# Substitutions in an antibody Fv against yeast SYT1

Our target was SYT1, an Arf guanine nucleotide exchange factor from Saccharomyces cerevisiae.

Target sequence: SRRSSSIVNALSSFVNLRSSSLSSSRQQHLQQQQQLQQKLDVSLEDLPPVPAPEFSDSCKDFLIKLAPYGKFIGIILTEKDDEFKKNCLNYLLTNCFEFKNDPLDIALRKLLMFLELPKETQQIDRLIMAFSFAYYKAQKSYSKKKGIECPWSNADQVYFIAFSLLMLHTDYFNPNNKSKMTKHDFVDLVHNDKYSGGNEIPMAVLTYFYENVTAK

Starting Fv, numbered sequentially along each chain: VH: EVQLVQSGAEVKKPGASVKVSCKASGYQFKNYWIHWVRQAPGQGLEWIGGINPSWGTTKYRQKFQGRVTMTADTSTSTVYMELSSLRSEDTAVYYCARETRPRMSGTSPYGMDVWGQGTLVTVSS VL: DVQVTQSPSSLSASVGDRVTITCRSSQSLLYTHGFTYLSWYLHKPGKAPQLLIYEVSNRFSGVPDRFSGSGSGTDFTLTISSLQPEDFATYYCMQSRQLPYTFGQGTKVEIK

The predicted pose of the binder on its target:
């Protein structure tokens, strides 16, 4: 419905207007994969029926079976509240994406460059929550390796900020919205949210996120 | 500070409708589900439904499906619950409540942290 | 729908008493990433419900440390270690693992 079309359009714009902060080599690889996905111009319903997992399948085994579905893998793995598929999604995001050195806005762009956003809000939620868990684990592992403190308290805090960025982008670039959220209001509302941990994110970082998300 | 402020008490006849408002302030209104919960005299708490203000997505408890409509006005940060074909057993205090954390789906492990003050709806002949 | 039942339905206690309320779910409330979707609320006549405990055992901001939650899977407990005059109220558990959200029937804690 309305929710699916609006968020997909906004996120496509977000992905296409990628930040220049990505490395040149990484940007070229991402651009090639994006172009391949766009050139295929297929829908999930045009592909063979999705195979069911077999009892003996590992997450890796099943993901190999899903490889022909490309950008639709995220939609497939979030279709239902399914523990095995959730584990497979976590496996994919942990082992096939590189998030360790990325600011959250860049990591989110990477995710949406390779995986088509589901249309159903519950599927979107499952995808973004799984992303937040994988991102948090990558950041925590990287911080431990470098002997520094992880900037994130937990995966749910990551989810709160990622979701806030997605909603900010959607709202800011909606042509029907005449009263856009200002930088001050965004930073203030997020930083005052102590229960979701927004108060732990420095205002300067939130300002950076706002500027990057709202840049054309 | 985060607040939910509800409209005042209502007295209605059986068969009528009631529309209760819940005005939010102090947070990113669009990002949080708002739930409606009621308590009839001598009874426990009963979830009625919820709404995602950003998408207008609603979920209703089955027994209210067809009689309840929830809407959101993002320009005023206000949600509304309209309950039609009122019966005497609909006499209750109606609360709006915010999901503690933002979610695209209507569920989380964190409960509902901010509640409106409640709106008494009395249905009598 | 997930059913949640509380025990007891009411109890009488004195200031200073230890109070224990139990909540049982018809199915496990454990979900992805180890979260368990159970919360506890306090409700006084004429006032809005107040969140006490979320995710089984986490006290909400401003809730005194005499309130504690425990349990796992399907069995959960709210404990008030030393009852205070302001604690006389009705207490509810709620599952939020899936919609519709469902509350226990409530436990009324009264002055003995």
């Amino acid at each position: 419905s309305r929710r699916s079309s609006s968020i997909v359009n906004a996120l496509s714009s977000f992905v296409n207007l990628r930040s220049s902060s990505l490395s040149s080599s990484r940007q070229q690889h991402l651009q090639q994969q994006q172009q391949l996905q766009q050139k295929l111009d297929v829908s999930l319903e045009d592909l063979p029926p999705v195979p069911a997992p077999e009892f003996s399948d590992s997450c890796k085994d099943f993901l190999i079976k899903l490889a022909p579905y490309g950008k639709f893998i995220g939609i497939i793995l979030t279709e239902k509240d399914d523990e095995f598929k959730k584990n497979c999604l976590n496996y994919l995001l942990t082992n096939c994406f590189e998030f360790k050195n990325d600011p959250l806005d860049i990591a989110l762009r990477k995710l949406l460059m390779f995986l088509e956003l589901p249309k159903e809000t519950q599927q979107i939620d499952r995808l973004i929550m799984a992303f937040s868990f994988a991102y948090y684990k990558a950041q925590k592992s990287y911080s431990k390796k470098k002997g520094i403190e992880c900037p994130w308290s937990n995966a749910d805090q990551v989810y709160f900020i990622a979701f806030s960025l997605l909603m900010l982008h959607t709202d800011y670039f909606n042509p029907n919205n005449k009263s856009k959220m200002t930088k001050h209001d965004f930073v203030d509302l997020v930083h005052n949210d102590k229960y979701s941990g927004g108060n732990e994110i420095p205002m300067a970082v939130l300002t950076y996120f706002y500027e990057n998300v709202t840049a054309k | 500070e985060v607040q939910l402020v509800q409209s005042g008490a209502e007295v209605k006849k059986p068969g009528a409708s009631v529309k209760v408002s819940c005005k939010a302030s102090g947070y990113q209104f669009k990002n949080y589900w708002i739930h409606w919960v009621r308590q009839a005299p001598g009874q426990g708490l009963e979830w009625i439904g919820g709404i995602n203000p950003s998408w207008g997505t609603t979920k209703y408890r089955q027994k209210f499906q067809g009689r309840v409509t929830m809407t959101a006005d993002t320009s005023t940060s206000t949600v509304y619950m309209e309950l039609s074909s009122l019966r005497s057993e609909d006499t209750a205090v109606y609360y709006c409540a915010r999901e503690t954390r933002p979610r695209m789906s209507g569920t989380s492990p964190y409960g509902m942290d901010v509640w409106g003050q409640g709106t008494l709806v009395t249905v009598s002949s | 729908d997930v059913q949640v039942t509380q025990s007891p339905s009411s109890l009488s206690a004195s200031v200073g008493d230890r109070v224990t309320i139990t909540c049982r779910s018809s199915q496990s409330l454990l979900y992805t990433h180890g979260f368990t979707y159970l919360s506890w609320y306090l409700h006084k006549p004429g006032k809005a419900p107040q969140l006490l405990i979320y995710e089984v055992s986490n006290r909400f901001s401003g809730v005194p440390d005499r309130f504690s939650g425990s349990g796992s899977g399907t069995d959960f407990t709210l404990t008030i270690s030393s009852l205070q005059p302001e604690d006389f109220a009705t207490y509810y558990c709620m599952q939020s693992r899936q919609l519709p959200y469902t509350f226990g029937q409530g436990t009324k804690v009264e002055i003995k």

Every structure and binding effect here was computed, and none was tested at the bench.

## VH Y27→W and VL S61→M

With VH Y27→W and VL S61→M built in, the binder was predicted to be probably a looser partner. VH Y27 had grazed target L189, and VL S61 had rested against target Y195. The larger replacements may have crowded those spots, but the variant could not be placed reliably on the target. We kept the start as our working design.

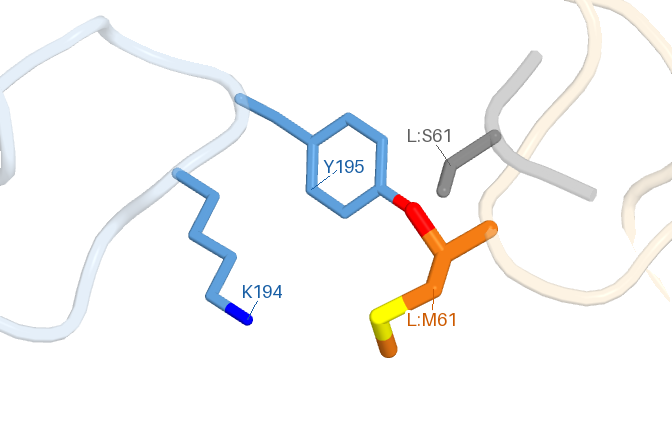
Here is VL S61→M near target K194 and Y195, with the old side chain gray, the new one orange and target residues blue. Throughout, dashed lines are the polar contacts of just the one model drawn; a bond that most other predictions lack is treated as absent in the text.

## VH Q28→T and VH R103→T

Adding VH Q28→T and VH R103→T was expected to make binding far tighter. VH 28 gave up a hydrogen bond to target S164, VH 103 lost a salt bridge to target D156, and both threonines made only glancing contact.

How could that help? The binder shifted, pairing VH K59 with target E120 and setting VH T100 against target Y195. Perhaps shorter side chains allowed a better overall fit. We carried both forward.

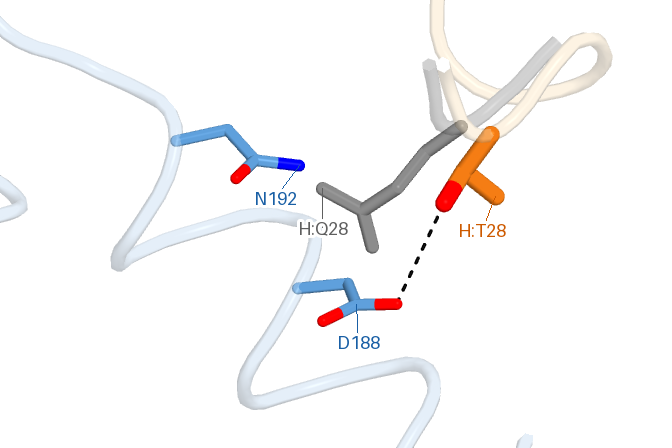
VH Q28→T appears near target D188 and N192, with the old binder laid onto the new pose.

## VH P102→M and VH S105→N

Against the working design, the variant with VH P102→M and VH S105→N ranked far lower for predicted binding. The methionine traded proline's contact with target F160 for F163 and M167, while the asparagine added a hydrogen bond to target T121. Elsewhere, VL H33 let go of target D156. Proline may have been holding CDR-H3 in shape, though we could not separate the two substitutions. Neither was kept.

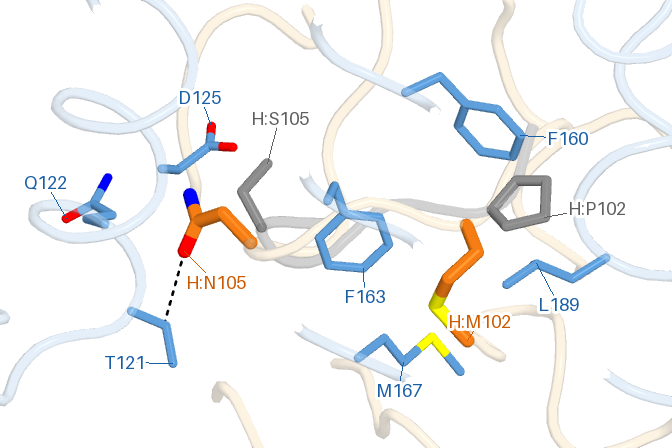
VH P102→M and VH S105→N are drawn with target T121, Q122, D125, F160, F163, M167 and L189.

## VH Y32→S and VL Y54→F

Introducing VH Y32→S and VL Y54→F lowered the computed affinity. VH Y32 had only brushed target N192, and serine found no lasting contact. At framework position VL 54, either ring lay against target Y195. These small local changes explained little, although VH P102 also lost its packing against target L189. The working design stood.

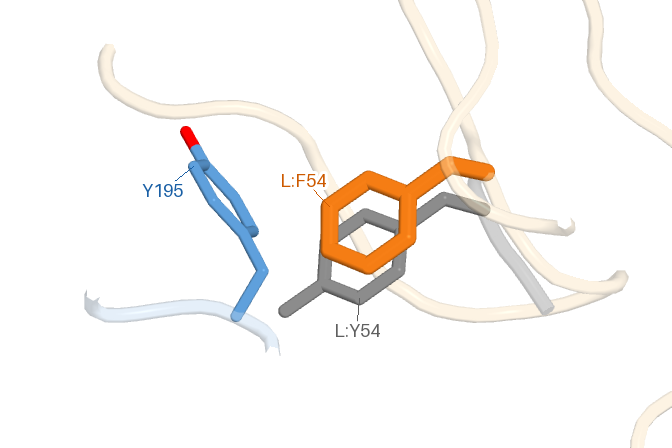
VL Y54→F sits beside target Y195.

## VH S105→G and VL T32→Y

Once VH S105→G and VL T32→Y were engineered in, the target was predicted to find the binder a tighter partner. VH S105 had leaned on target D125, whereas glycine made a backbone hydrogen bond to target Q122. In CDR-L1, tyrosine kept threonine's contact with target M129 and exchanged F133 for K86 and A130. A freer backbone, a broader ring or both may have helped. Both joined the working design.

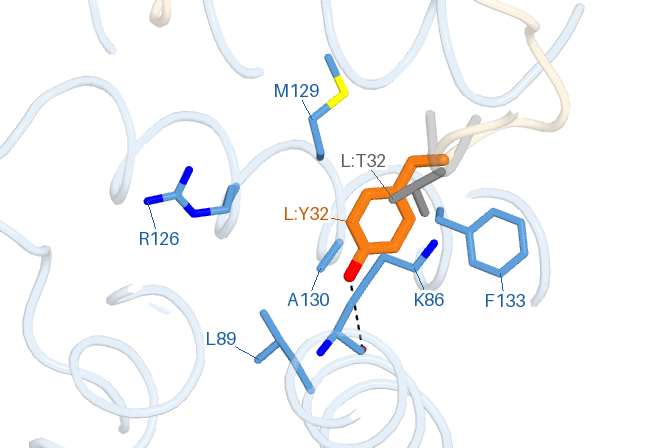
VL T32→Y is shown with target K86, M129, A130 and F133.

## VH M104→H and VL H33→N

Adding VH M104→H and VL H33→N made modelled binding far weaker. Consider what they replaced. VH M104 had nestled among target I124, D125, F163 and L166, a largely hydrophobic pocket. VL H33 had hydrogen-bonded to target S132 and the M129 backbone while touching F133. No dependable structure emerged, so damage at those sites was only an inference. We dropped both.

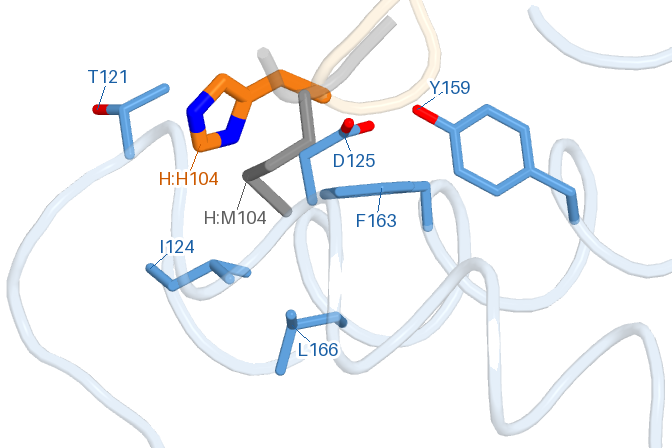
VH M104→H is drawn among target I124, D125, F163 and L166.

## VH T57→E and VH M104→H

The variant pairing VH T57→E with VH M104→H ranked far below the working design for predicted binding. Histidine kept the backbone hydrogen bond to target Y159 but lost methionine's contact with target L166. Glutamate stayed against target T121, as threonine had, but brought a negative charge close to target E120. Repulsion, a polar ring in a greasy pocket, or both could have been responsible. Neither went forward.

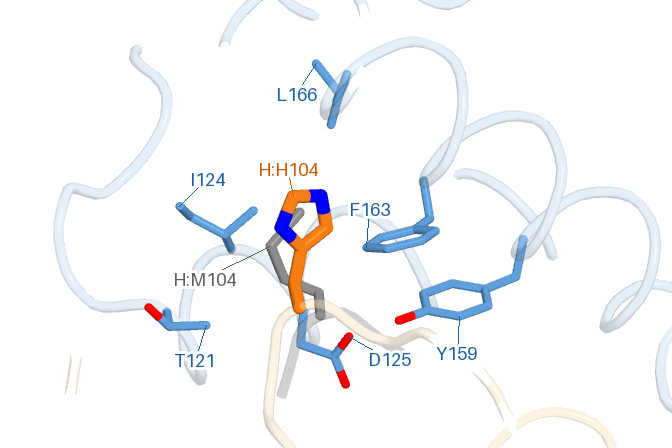
VH M104→H appears with target T121, I124, D125, Y159, F163 and L166.

## VH P102→V and VH M104→L

Introducing VH P102→V and VH M104→L kept the predicted affinity about level. Valine reproduced proline's packing against target F160, F163 and L189, so proline itself seemed dispensable. Leucine, like histidine, fell short of target L166, which suggested that staying hydrophobic mattered more than that particular contact. We left the working design alone.

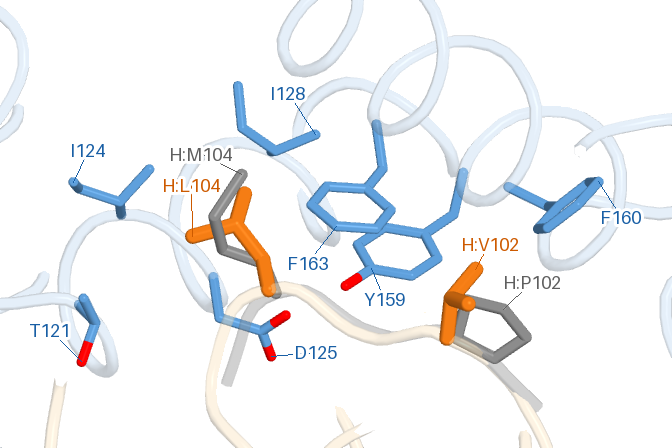
VH M104→L and VH P102→V are shown with target I124, D125, Y159, F160 and F163.

## VH M104→F and VL F35→Y

With VH M104→F and VL F35→Y in place, the binder was a tighter partner by prediction. Phenylalanine preserved methionine's contacts, extended its packing to target I128 and Y159, and added a backbone hydrogen bond to target D125. VL 35 lay against target D156 before and after. A better-filled pocket was the natural reading, although neither substitution was tried alone. We kept both.

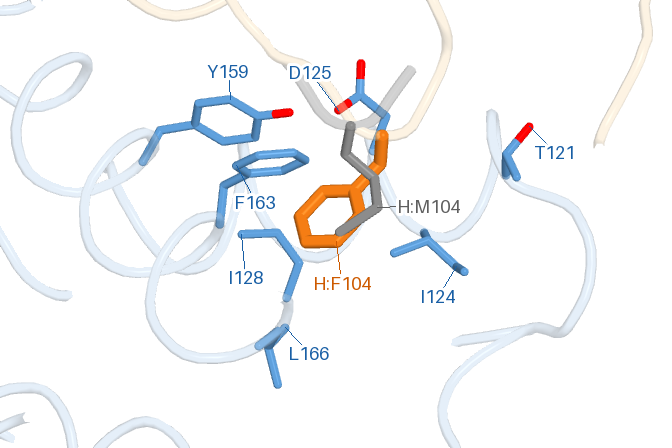
VH M104→F sits among target I124, D125, I128, Y159, F163 and L166.

## VH N31→I and VH F104→Q

Adding VH N31→I and VH F104→Q probably made computed binding weaker. Isoleucine retained contact with target L189 and added M167. Glutamine hydrogen-bonded to target T121 but surrendered the ring's packing against target I128, Y159 and L166. New polar bonds may not have repaid that lost burial. We set both aside.

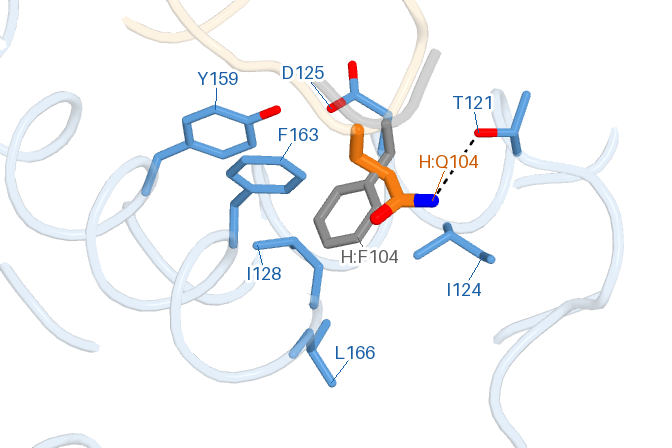
VH F104→Q is drawn with target T121, I128, Y159, F163 and L166.

## VH T107→R and VL H33→Y

Benchmarked against the working design, the variant with VH T107→R and VL H33→Y ranked about equally for predicted binding. Where threonine had skimmed target D125, arginine formed a salt bridge, but it also approached the positive target R126. Tyrosine kept histidine's contacts and reached target D156, which VL Y35 released. Gains and costs may have cancelled, and the working design stayed put.

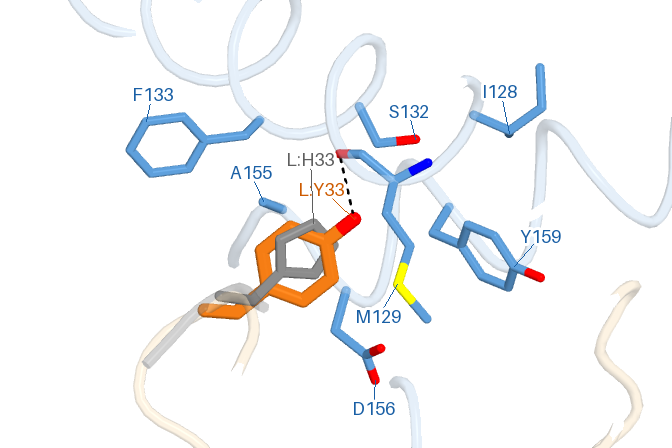
VL H33→Y appears beside target M129, F133, A155 and D156.

## VL Y32→Q

Introducing VL Y32→Q left the modelled affinity about the same. Tyrosine had spread across target K86, R126, M129 and A130, while glutamine touched only M129. Apparently the ring's wider footprint counted for little here. We retained the tyrosine.

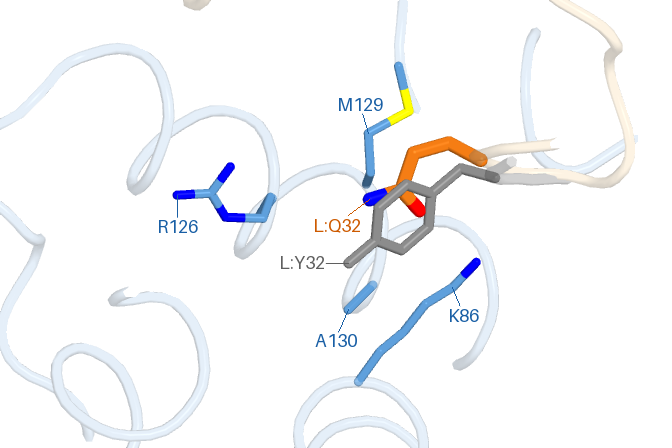
VL Y32→Q is shown with target K86, R126, M129 and A130.

## VH N31→G and VL H33→Y

Given VH N31→G and VL H33→Y, the binder was expected to be a tighter partner. VH N31 had rested on target L189, and glycine merely grazed target F163 and M167. Look at its neighbours, though: VH T28 gained a hydrogen bond to target D188, and VH K30 bonded to the backbone of target S179. VL Y33 again added target D156.

Since that tyrosine had brought no net gain alongside VH T107→R, glycine may have helped by letting CDR-H1 settle. Alternatively, the arginine had masked a benefit. We carried both substitutions forward.

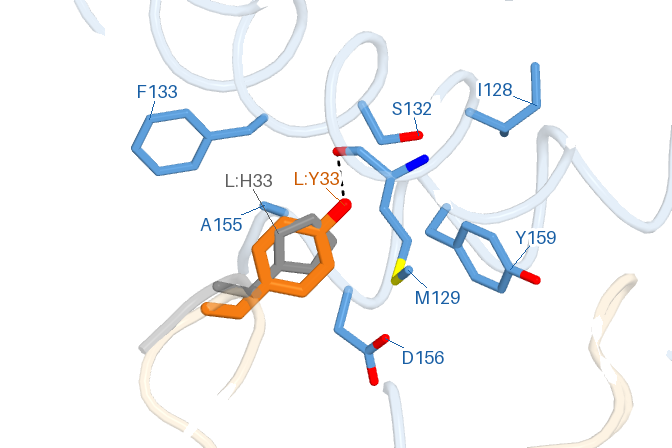
VL H33→Y is drawn among target M129, S132, F133, A155 and D156.

## VL Y54→F

Adding VL Y54→F alone made essentially no difference to predicted binding. Both rings packed against target Y195, so the hydroxyl seemed unnecessary. That cast suspicion on VH Y32→S in the earlier pairing, although the surrounding design had since changed. We kept the tyrosine.

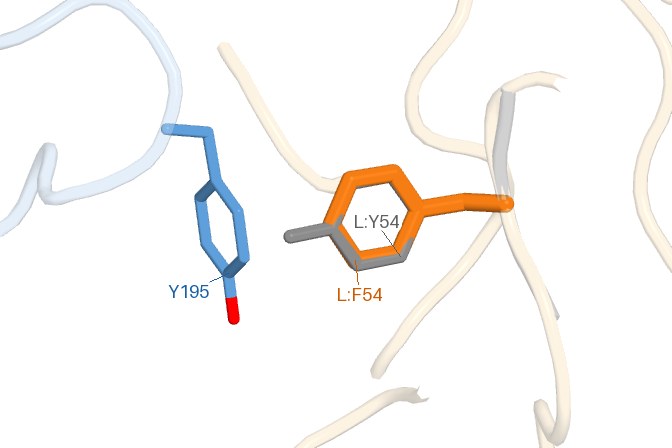
VL Y54→F lies next to target Y195.

## The final design and what the target favored

The best design carried VH Q28→T, N31→G, R103→T, M104→F and S105→G, with VL T32→Y, H33→Y and F35→Y. It ranked far above the start for predicted binding, and its interface was modelled with confidence.

Final sequence: VH: EVQLVQSGAEVKKPGASVKVSCKASGYTFKGYWIHWVRQAPGQGLEWIGGINPSWGTTKYRQKFQGRVTMTADTSTSTVYMELSSLRSEDTAVYYCARETRPTFGGTSPYGMDVWGQGTLVTVSS VL: DVQVTQSPSSLSASVGDRVTITCRSSQSLLYYYGYTYLSWYLHKPGKAPQLLIYEVSNRFSGVPDRFSGSGSGTDFTLTISSLQPEDFATYYCMQSRQLPYTFGQGTKVEIK

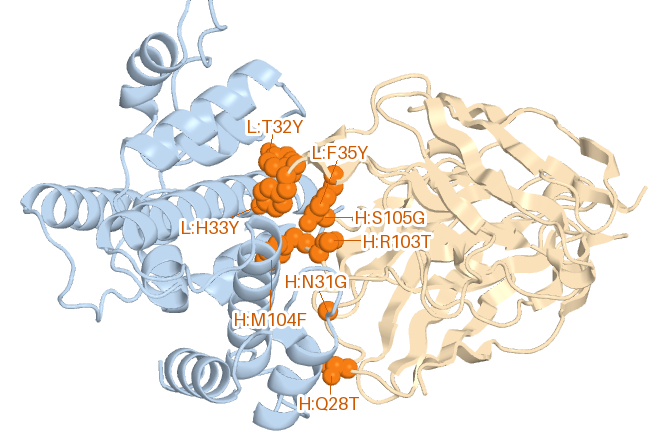
The whole complex shows the target in pale blue and the binder in pale orange, with side chains that differ from the start as orange spheres.

So what did this target want? At the center, the predictions favored a hydrophobic side chain at VH 104, with phenylalanine making the fullest contact with target I124, I128, Y159, F163 and L166. Around it they favored compact residues: proline or valine at VH 102, threonine at VH 103 and glycine at VH 105. Small residues at VH 28 and 31 also featured, though all these preferences came from paired substitutions.

Beyond that pocket, the favored design used rings to cover the surface, with VH W55 on target F163 and M167, VL Y33 on target M129 and F133, and VL Y54 on target Y195. Positive side chains met the target's acids: VH K30 with D171, VH K59 with E120, VH R101 with D156 and VL R97 with D81.

The predictions leaned against variants with polar residues at VH 104, methionine at VH 102 alongside asparagine at VH 105, or an acid near target E120. They also gave no reliable reward for extra hydrogen bonds or salt bridges, particularly where packing was lost or a like charge sat nearby.